# An antibody Fv against quinol monooxygenase

The target was quinol monooxygenase from Actinomycetes: MATIVSATWIAIEGHEGTVAESLQSLVEATHAEPGNLVYEVYVDDAEPRVFRIFEKYVDDDAFQAHIDSPHFSEYGTLGAIPHLEGRERRTFRAL

The starting heavy (HC) and light (LC) variable domains, each numbered sequentially, were: VH: EVQLVESGPALVKPTQTLTLTCSFSGFDLDDDYLAYSWIRQPPGKALEWLALIIEVKSKEYITYSSSLKTRLTISKDTSKSQVVLTMTNMDPVDTATYYCARMPIGISGDPEDKFLWGRGTLVTVSS VL: QPVLTQPPSASGTPGQRVTISCSGSSSDFDEYRVSWYQQVPGTAPKLLIYGKNKRPSGVPDRFSGSKSATSASLAISGLQSEDEADYYCAAPDRFFPIARVFGGGTKLTVL

Computed backbone of the complex, before any changes:
């Protein structure tokens, strides 16, 4: 059963470039995960500090493997998250 | 076998600076993505995380407890297999057992041997 | 900064199943993986549960973890006298996830 995730990351003012760079690297690496089906990042046209992340994985274990990956550790945990002032994540199932 | 050993003074006077050293041996060659933390425990009280350092691809990341940030400095010297904590302006309320711990930030394979705690060292702050 | 809340004490008799709760103060608690540590008085903490409900080698399978959107629980089945210890939950910090936030600890008494 596929795991569907939507995340919103809000960069600290002036940190947008650092967050964007980390997310670009994270997208590239995440696409190489055998269990990742979709990983897309968008920047809000009106709010350049707001990033939307849409994710799909073959199952919950594949999503956990993404979170536990060296690339998530490097680009997410170390690279981007300390530069955020807000973040939210929600999980979904296909209708 | 990988081990962490804390060393430093057992007694410190108020206002002095505490320096604690964590020495590690049996070193895992795949050291990236392993964070070294200092954690303290006042007698009979809960664990309190203080500071953390990690090095990934030659880049160093450091985080401090927000309430103690101005008093803490952490550094890692890989060539000496040491992590060092300094804490300025010691006060009797800082009396605690101080632990060095190692923890992975990402999990790959069986990480059991990557979670380590030292035995701790009691630091008493008293005039 | 999330705060992890544990009951200050718990008790049980040998052979019983005991649970120790850990709840987070933030609405995003569902996102956090919670680890559990056992601390026998006078010793360093020992890892019991990590990742998604994994046990290190040497930890008996009567120790298990579970997690909901609002809380995490450590369960000890077949309670034994040597299980009398302090138990701490820990989770990543919201904006510095390499840091660990510890719960206040639960003193487990075996009656």

Every structure and outcome here was computed, with variants judged by comparing predicted interfaces rather than by measurement.

## The helical face and the strand beside it

The first variant changed HC Tyr33 to Ile in CDR-H1 and HC Tyr61 to Leu in CDR-H2. HC Tyr33 had rested on target Pro70 and Ser73, and HC Tyr61 on target Leu78. The pair was predicted to diminish binding sharply. No reliable pose emerged, so the loss could not be pinned on either ring.

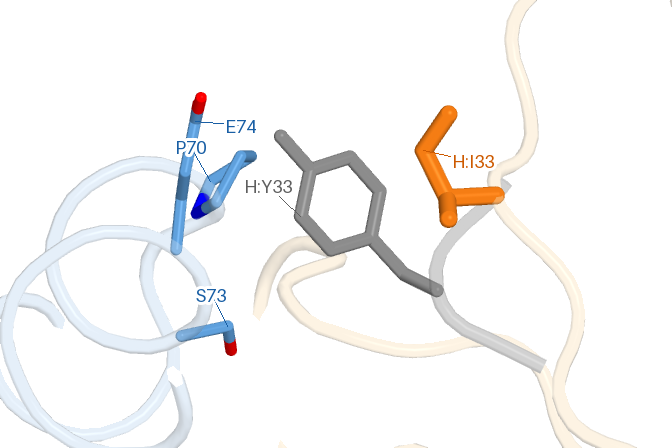
HC Tyr33 to Ile, overlaid on the earlier pose, with the old side chain gray, the new one orange and target Pro70, Ser73 and Glu74 blue. Here and below, any dashes link polar atoms that lie close in one sampled model; the description keeps to bonds found in a majority of the models.

Next came HC Tyr33 to Phe with HC Ile105 to Leu in CDR-H3, where the isoleucine had lain against target Ser73 and Leu78. This variant was predicted to bind better and became the baseline. The phenylalanine added target Glu74 to its contacts, the leucine added Thr77, and LC Phe95 reached Arg87. These conservative changes probably fitted the helix more closely.

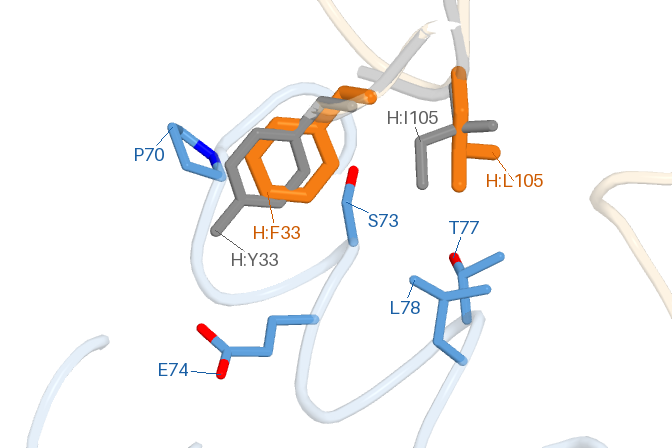
HC Tyr33 to Phe and HC Ile105 to Leu, with target Pro70, Ser73, Glu74, Thr77 and Leu78.

HC Glu55 to Arg, at a position without a steady partner, was paired with LC Arg94 to Tyr. That CDR-L3 arginine had packed and hydrogen-bonded against target Arg87, on a strand. The result was inferior by the score. The tyrosine preserved those interactions and HC Arg55 found no partner. LC Phe95 slipped off target Arg87, but little else explained the drop.

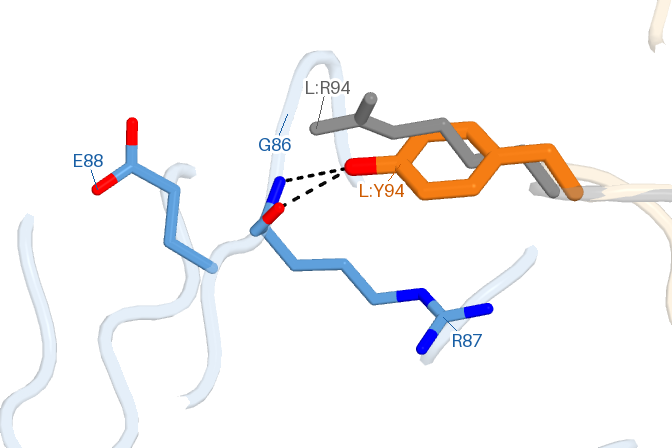
LC Arg94 to Tyr, with target Gly86, Arg87 and Glu88.

HC Tyr61 to Leu returned alongside LC Pro97 to Ala, replacing side chains that had covered target Leu78 and target Thr77 and Ile81, respectively. The changes were expected to hurt badly, and again the complex could not be placed with confidence. Suspicion fell on the shared HC Leu61, though it was never tested alone.

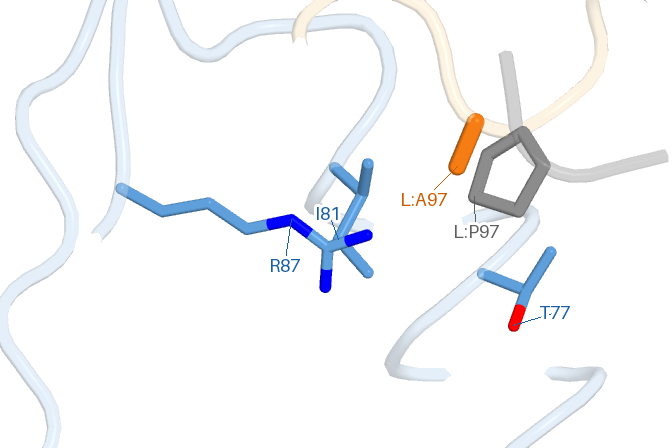
LC Pro97 to Ala, with target Thr77, Ile81 and Arg87.

## The CDR-L1 and CDR-H3 flanks of CDR-L3

Another variant combined LC Ser27 to Leu, LC Arg33 to Tyr and LC Phe95 to Leu. The serine had no stable contact, the arginine formed a salt bridge with target Asp68, and the phenylalanine lay along target Leu84 to Arg87. It was predicted to bind worse. LC Leu27 stayed unengaged, LC Tyr33 hydrogen-bonded to target Gln64, and LC Leu95 only grazed Ile81 and Glu85. New CDR-L1 contacts with target Ile67 and Arg87 apparently could not offset losing the salt bridge and the LC Arg94 backbone bond to Arg87.

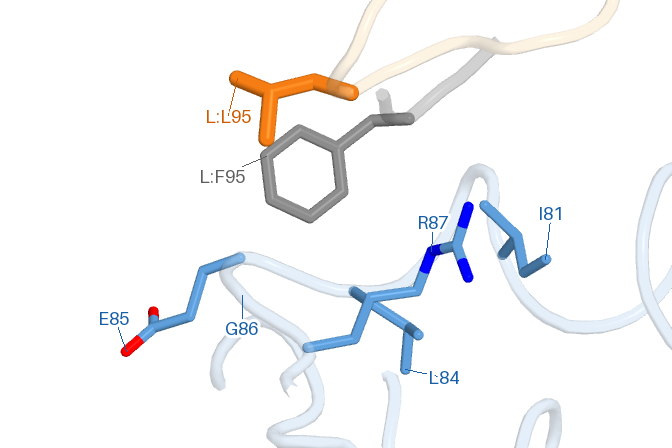
LC Phe95 to Leu, with target Ile81 and Leu84 through Arg87.

HC Gly106, which had skimmed target Asp68, Ser69 and Ser73, was changed to Trp, while LC Arg94, against target Arg87, went to Leu. This was far inferior by the score and gave no trustworthy pose. The indole may have been too bulky, or the leucine a poor partner for the polar strand.

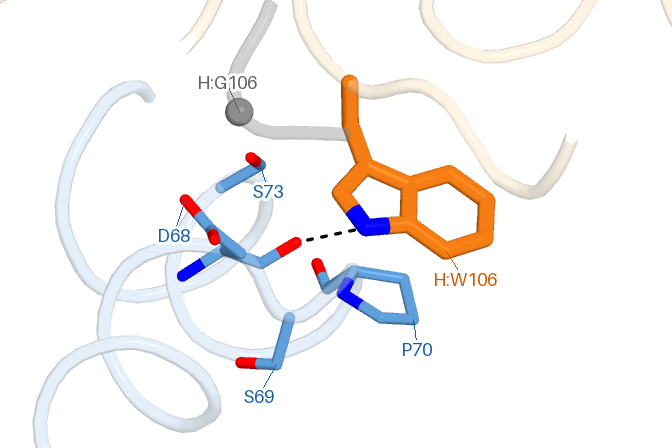
HC Gly106 to Trp, with target Asp68, Ser69, Pro70 and Ser73.

LC Ser27 to Met, again at the unengaged position, accompanied LC Phe96 to Leu, whose ring had sat on target Pro82. Together they were predicted to diminish binding. The methionine made no lasting contact, the leucine hardly reached the proline, and LC Arg94 came close to the like charge of target Arg87. Aromatic rings stack well on proline, which may be what was lost.

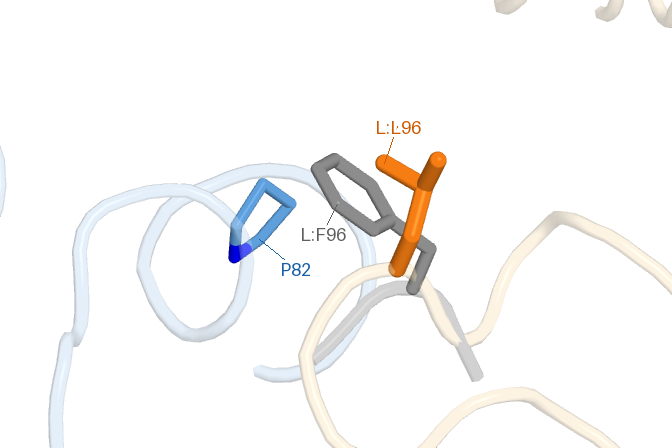
LC Phe96 to Leu, with target Pro82.

LC Arg33 to Lys and LC Pro97 to Thr altered the partner of target Asp68 and the cover over target Thr77 and Ile81. The variant was predicted to bind much worse. The shorter lysine lost the salt bridge, while the threonine kept Ile81 and hydrogen-bonded to the Thr77 backbone. HC Ser108 gained a backbone bond to target Asp68, but LC Arg94 and Phe95 loosened on target Arg87, suggesting that CDR-L3 had shifted.

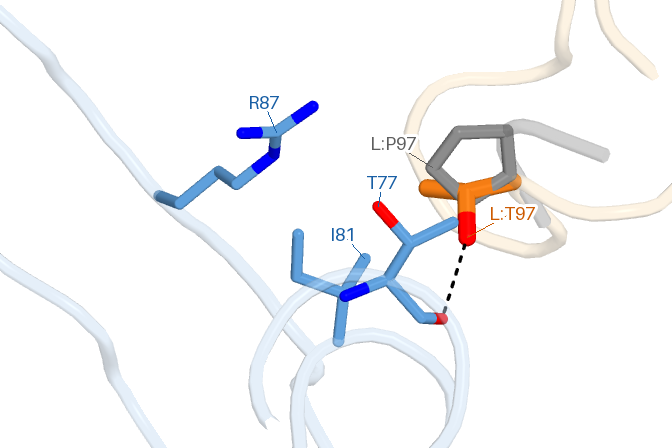
LC Pro97 to Thr, with target Thr77, Ile81 and Arg87.

HC Gly106 to His, LC Arg94 to Tyr and LC Ile98 to Thr were then made together. The glycine had brushed the target around Ser69, the arginine had held Arg87, and the isoleucine had packed on Leu78. The combination was predicted to boost binding and became the baseline. The histidine settled on target Ser69 and Pro70, and the tyrosine spread along Arg87, Glu88 and Arg89, bonding to the Arg89 backbone. That added coverage seemingly outweighed the threonine's faint contact and the loss of the LC Arg33 salt bridge. The same tyrosine had been in an inferior variant earlier, so context mattered.

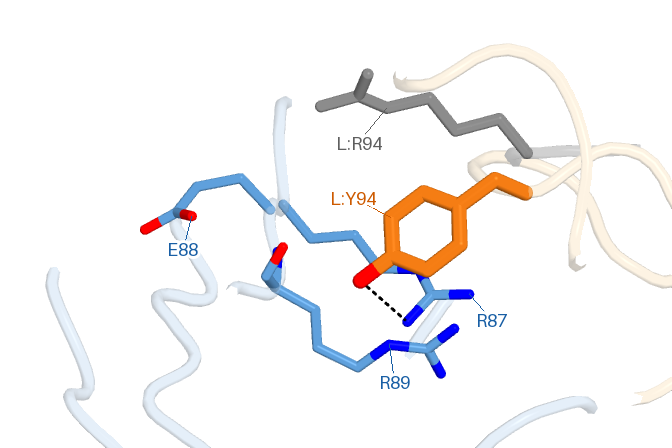
LC Arg94 to Tyr, with the old binder overlaid on the new pose beside target Arg87, Glu88 and Arg89.

## Around target Arg89 and the Asp60 helix

HC Ile54 to Val and HC Glu55 to Arg, neither at a steady contact, joined LC Glu31 to Asp, which shortened a side chain salt-bridged to target Arg89. Predicted binding was about unchanged, and the baseline stayed. The aspartate barely reached Arg89, the valine brushed target Leu78, and the arginine remained free. HC Val56 gained target Glu74, perhaps balancing lost light-chain contacts with Asp60.

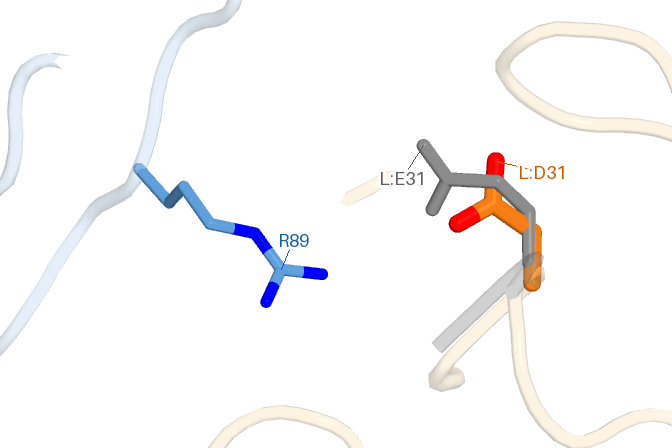
LC Glu31 to Asp, with target Arg89.

LC Tyr32 to Phe, LC Tyr94 to Phe and LC Phe95 to Trp exchanged one aromatic for another. LC Tyr32 had hydrogen-bonded to target Asp60 and packed on Phe63, Gln64 and Ile67, while the other two lined the strand from Glu85 to Arg89. The set was expected to hurt. Both new phenylalanines lost hydrogen bonds, the tryptophan reached nothing new, and salt bridges to target Arg89 and Asp60 disappeared. The missing hydroxyls were a plausible cause.

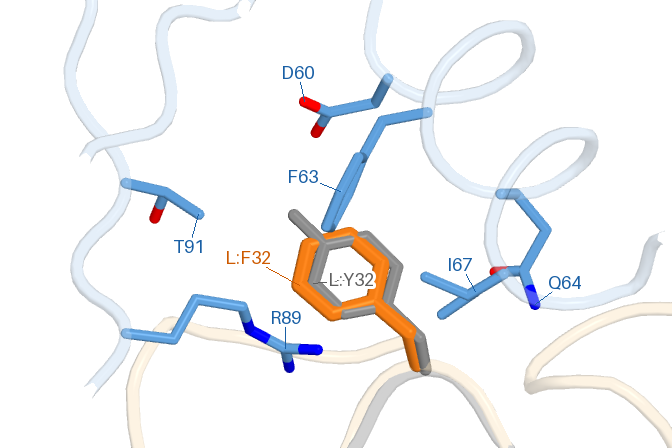
LC Tyr32 to Phe, with target Asp60, Phe63, Gln64, Ile67 and Arg89.

LC Tyr32 to Phe, removing that hydroxyl beside target Asp60, was also tried with LC Thr98 to Ser, at the fringe of target Thr77 and Leu78. This one was far inferior by the score. The ring kept its packing without the Asp60 hydrogen bond, the serine stayed marginal, and HC Phe33 left target Leu78. Such modest differences did not explain so large a fall.

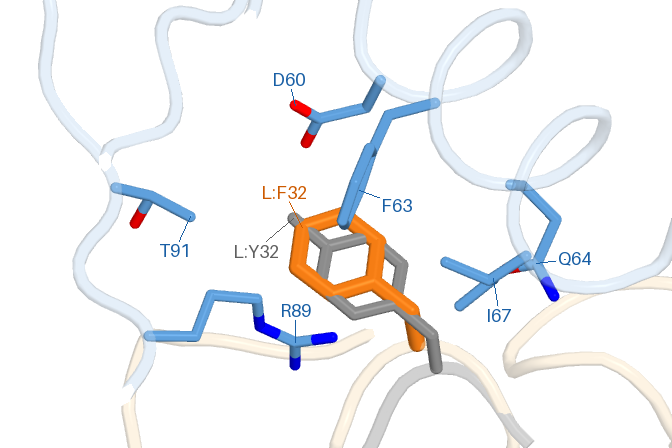
LC Tyr32 to Phe, with target Asp60, Phe63, Gln64, Ile67 and Thr91.

LC Glu31 to Asp, at the salt bridge with target Arg89, was next paired with LC Asn53 to Asp, a CDR-L2 position with no regular contact. The pair was predicted to bind better and became the baseline. This time LC Asp31 held the bridge, and LC Arg33 regained target Asp68, although LC Tyr32 and Lys67 let go of Asp60. LC Asp53 still had no steady partner, so any contribution was probably indirect.

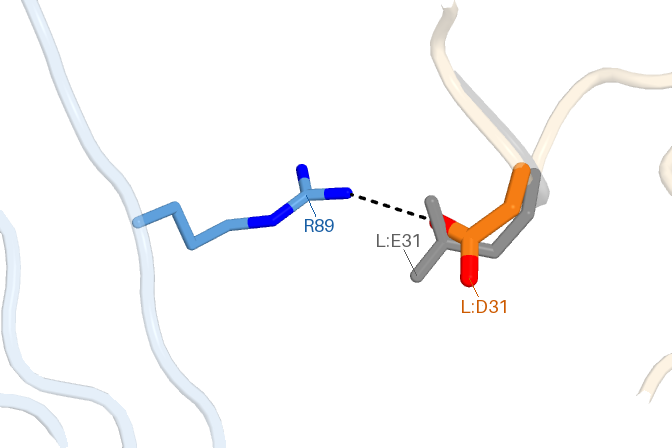
LC Glu31 to Asp, with target Arg89.

## Target Asp68 and the contacts of CDR-L3

HC Tyr61 to His and LC Arg33 to Tyr replaced residues that had met target Leu78 and Asp68. They were predicted to diminish binding. The histidine stayed on Leu78, joined by HC Ile54, while the tyrosine packed on target Ile67 and bonded to its backbone. HC His106 lost target Ser73. A neutral ring was probably a poor substitute for the charge pair.

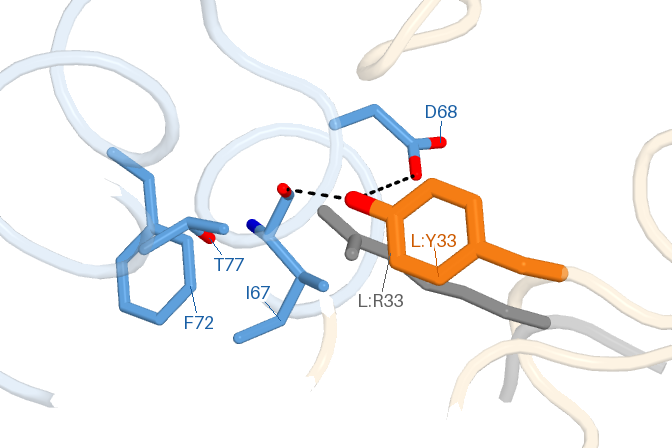
LC Arg33 to Tyr, with target Ile67, Asp68, Phe72 and Thr77.

LC Arg33 to Val came with LC Tyr94 to His, changing the partners of target Asp68 and of Arg87 to Arg89. Binding was predicted to be worse. The valine had no stable contact, the histidine kept only the backbone bond to Arg87, and LC Asp30 lost its salt bridge with Arg89. Both replacements were likely too short.

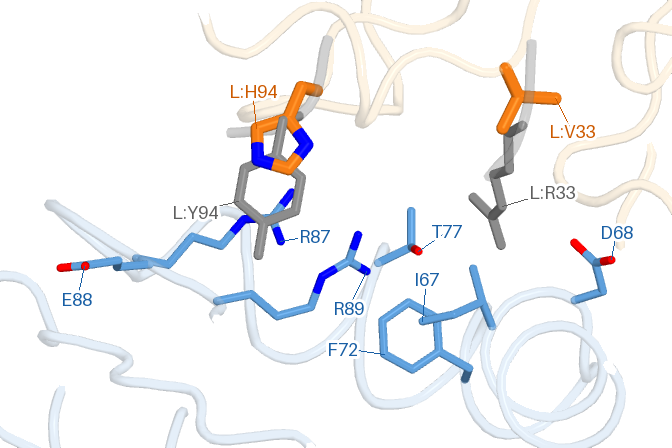
LC Tyr94 to His and LC Arg33 to Val, with target Ile67, Asp68 and Arg87 through Arg89.

HC Ser108 to Asp, LC Phe95 to Asn and LC Pro97 to Ser introduced polar groups. The old residues had, in turn, grazed target Asp68, covered Glu85 to Arg87, and packed on Thr77 and Ile81. The variant was roughly level by the score and was not kept. The aspartate remained peripheral, while the asparagine and serine hydrogen-bonded to target Arg87, apparently making up for lost packing.

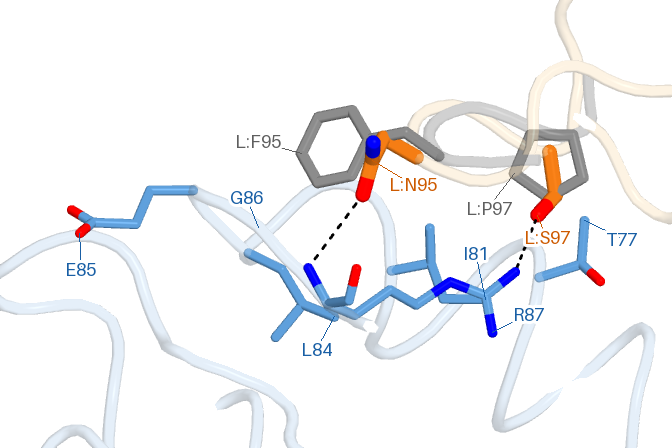
LC Phe95 to Asn and LC Pro97 to Ser, with target Thr77, Ile81 and Leu84 through Arg87.

LC Asp30 to Gln neutralized a partner of target Arg89, and LC Thr98 to Ile restored the original residue at a light contact with target Thr77 and Leu78. These changes were expected to hurt. The glutamine scarcely met Arg89, the isoleucine packed no better, and LC Tyr32 withdrew from target Phe63 and Gln64. Losing the charge may have loosened CDR-L1.

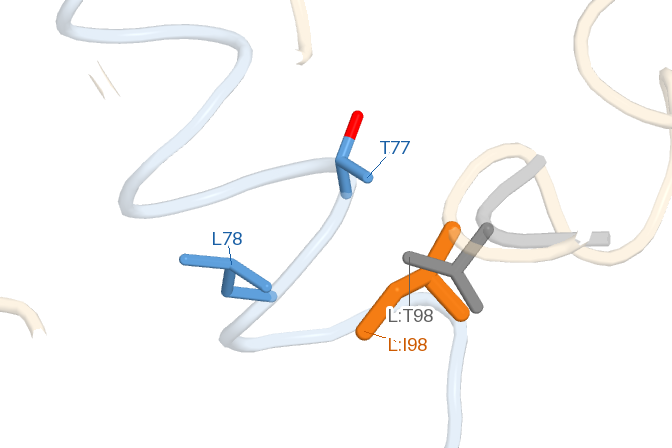
LC Thr98 to Ile, with target Thr77 and Leu78.

HC Ile107 to Val, at a faint contact with target Asp68, was combined with LC Tyr94 to Arg and LC Pro97 to Leu, which had lain on target Arg87 to Arg89 and on Thr77 and Ile81. The changes were expected to make little difference and were not kept. The valine stayed marginal, and the leucine additionally reached target Phe72 and Arg87. That gain was perhaps cancelled by the arginine, which kept the backbone bonds but sat near the like charge of target Arg89 as LC Asp31 lost its bridge.

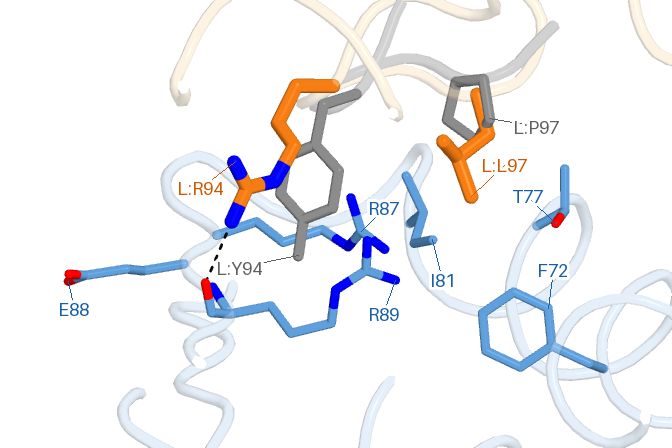
LC Tyr94 to Arg and LC Pro97 to Leu, with target Phe72, Thr77, Ile81 and Arg87 through Arg89.

## The whole interface

The best design carried HC Phe33, Leu105 and His106 with LC Asp31, Asp53, Tyr94 and Thr98. It had a confident modelled interface and was predicted to bind far better than the start.

Its sequence was: VH: EVQLVESGPALVKPTQTLTLTCSFSGFDLDDDFLAYSWIRQPPGKALEWLALIIEVKSKEYITYSSSLKTRLTISKDTSKSQVVLTMTNMDPVDTATYYCARMPLHISGDPEDKFLWGRGTLVTVSS VL: QPVLTQPPSASGTPGQRVTISCSGSSSDFDDYRVSWYQQVPGTAPKLLIYGKDKRPSGVPDRFSGSKSATSASLAISGLQSEDEADYYCAAPDYFFPTARVFGGGTKLTVL

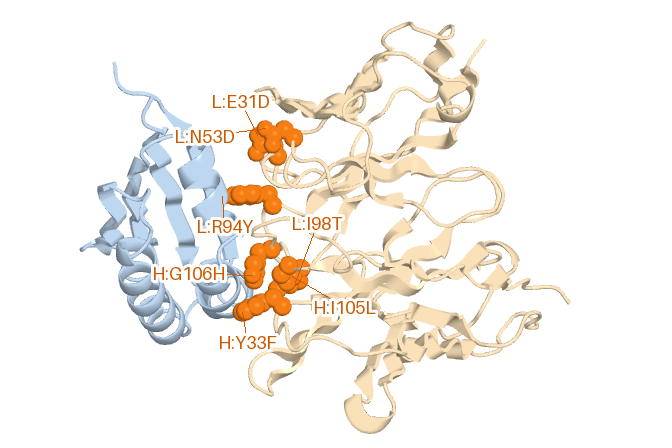
The final complex, with the target pale blue, the binder pale orange and side chains differing from the start as orange spheres.

The predictions favored aromatic and aliphatic cover for the target's Pro70 to Leu78 surface, supplied by HC Phe33, Val56, Tyr61 and Leu105, with HC His106 hydrogen-bonded to Ser73. They favored complementary charges too: HC Lys57 at target Glu74, LC Arg33 at Asp68, and LC Asp30 and Asp31 at Arg89. Rings suited the light chain, with LC Tyr32 on target Phe63, Gln64 and Ile67, LC Tyr94 along the strand, and LC Phe96 on target Pro82. LC positions 95 and 97 tolerated replacements that made new contacts with target Arg87, but not every substitution.

The predictions argued against leucine at HC 61, tryptophan at HC 106, phenylalanine at LC 32, leucine at LC 96, neutralizing LC Asp30 and replacing LC Arg33. Because every variant combined changes, these preferences remained inferences.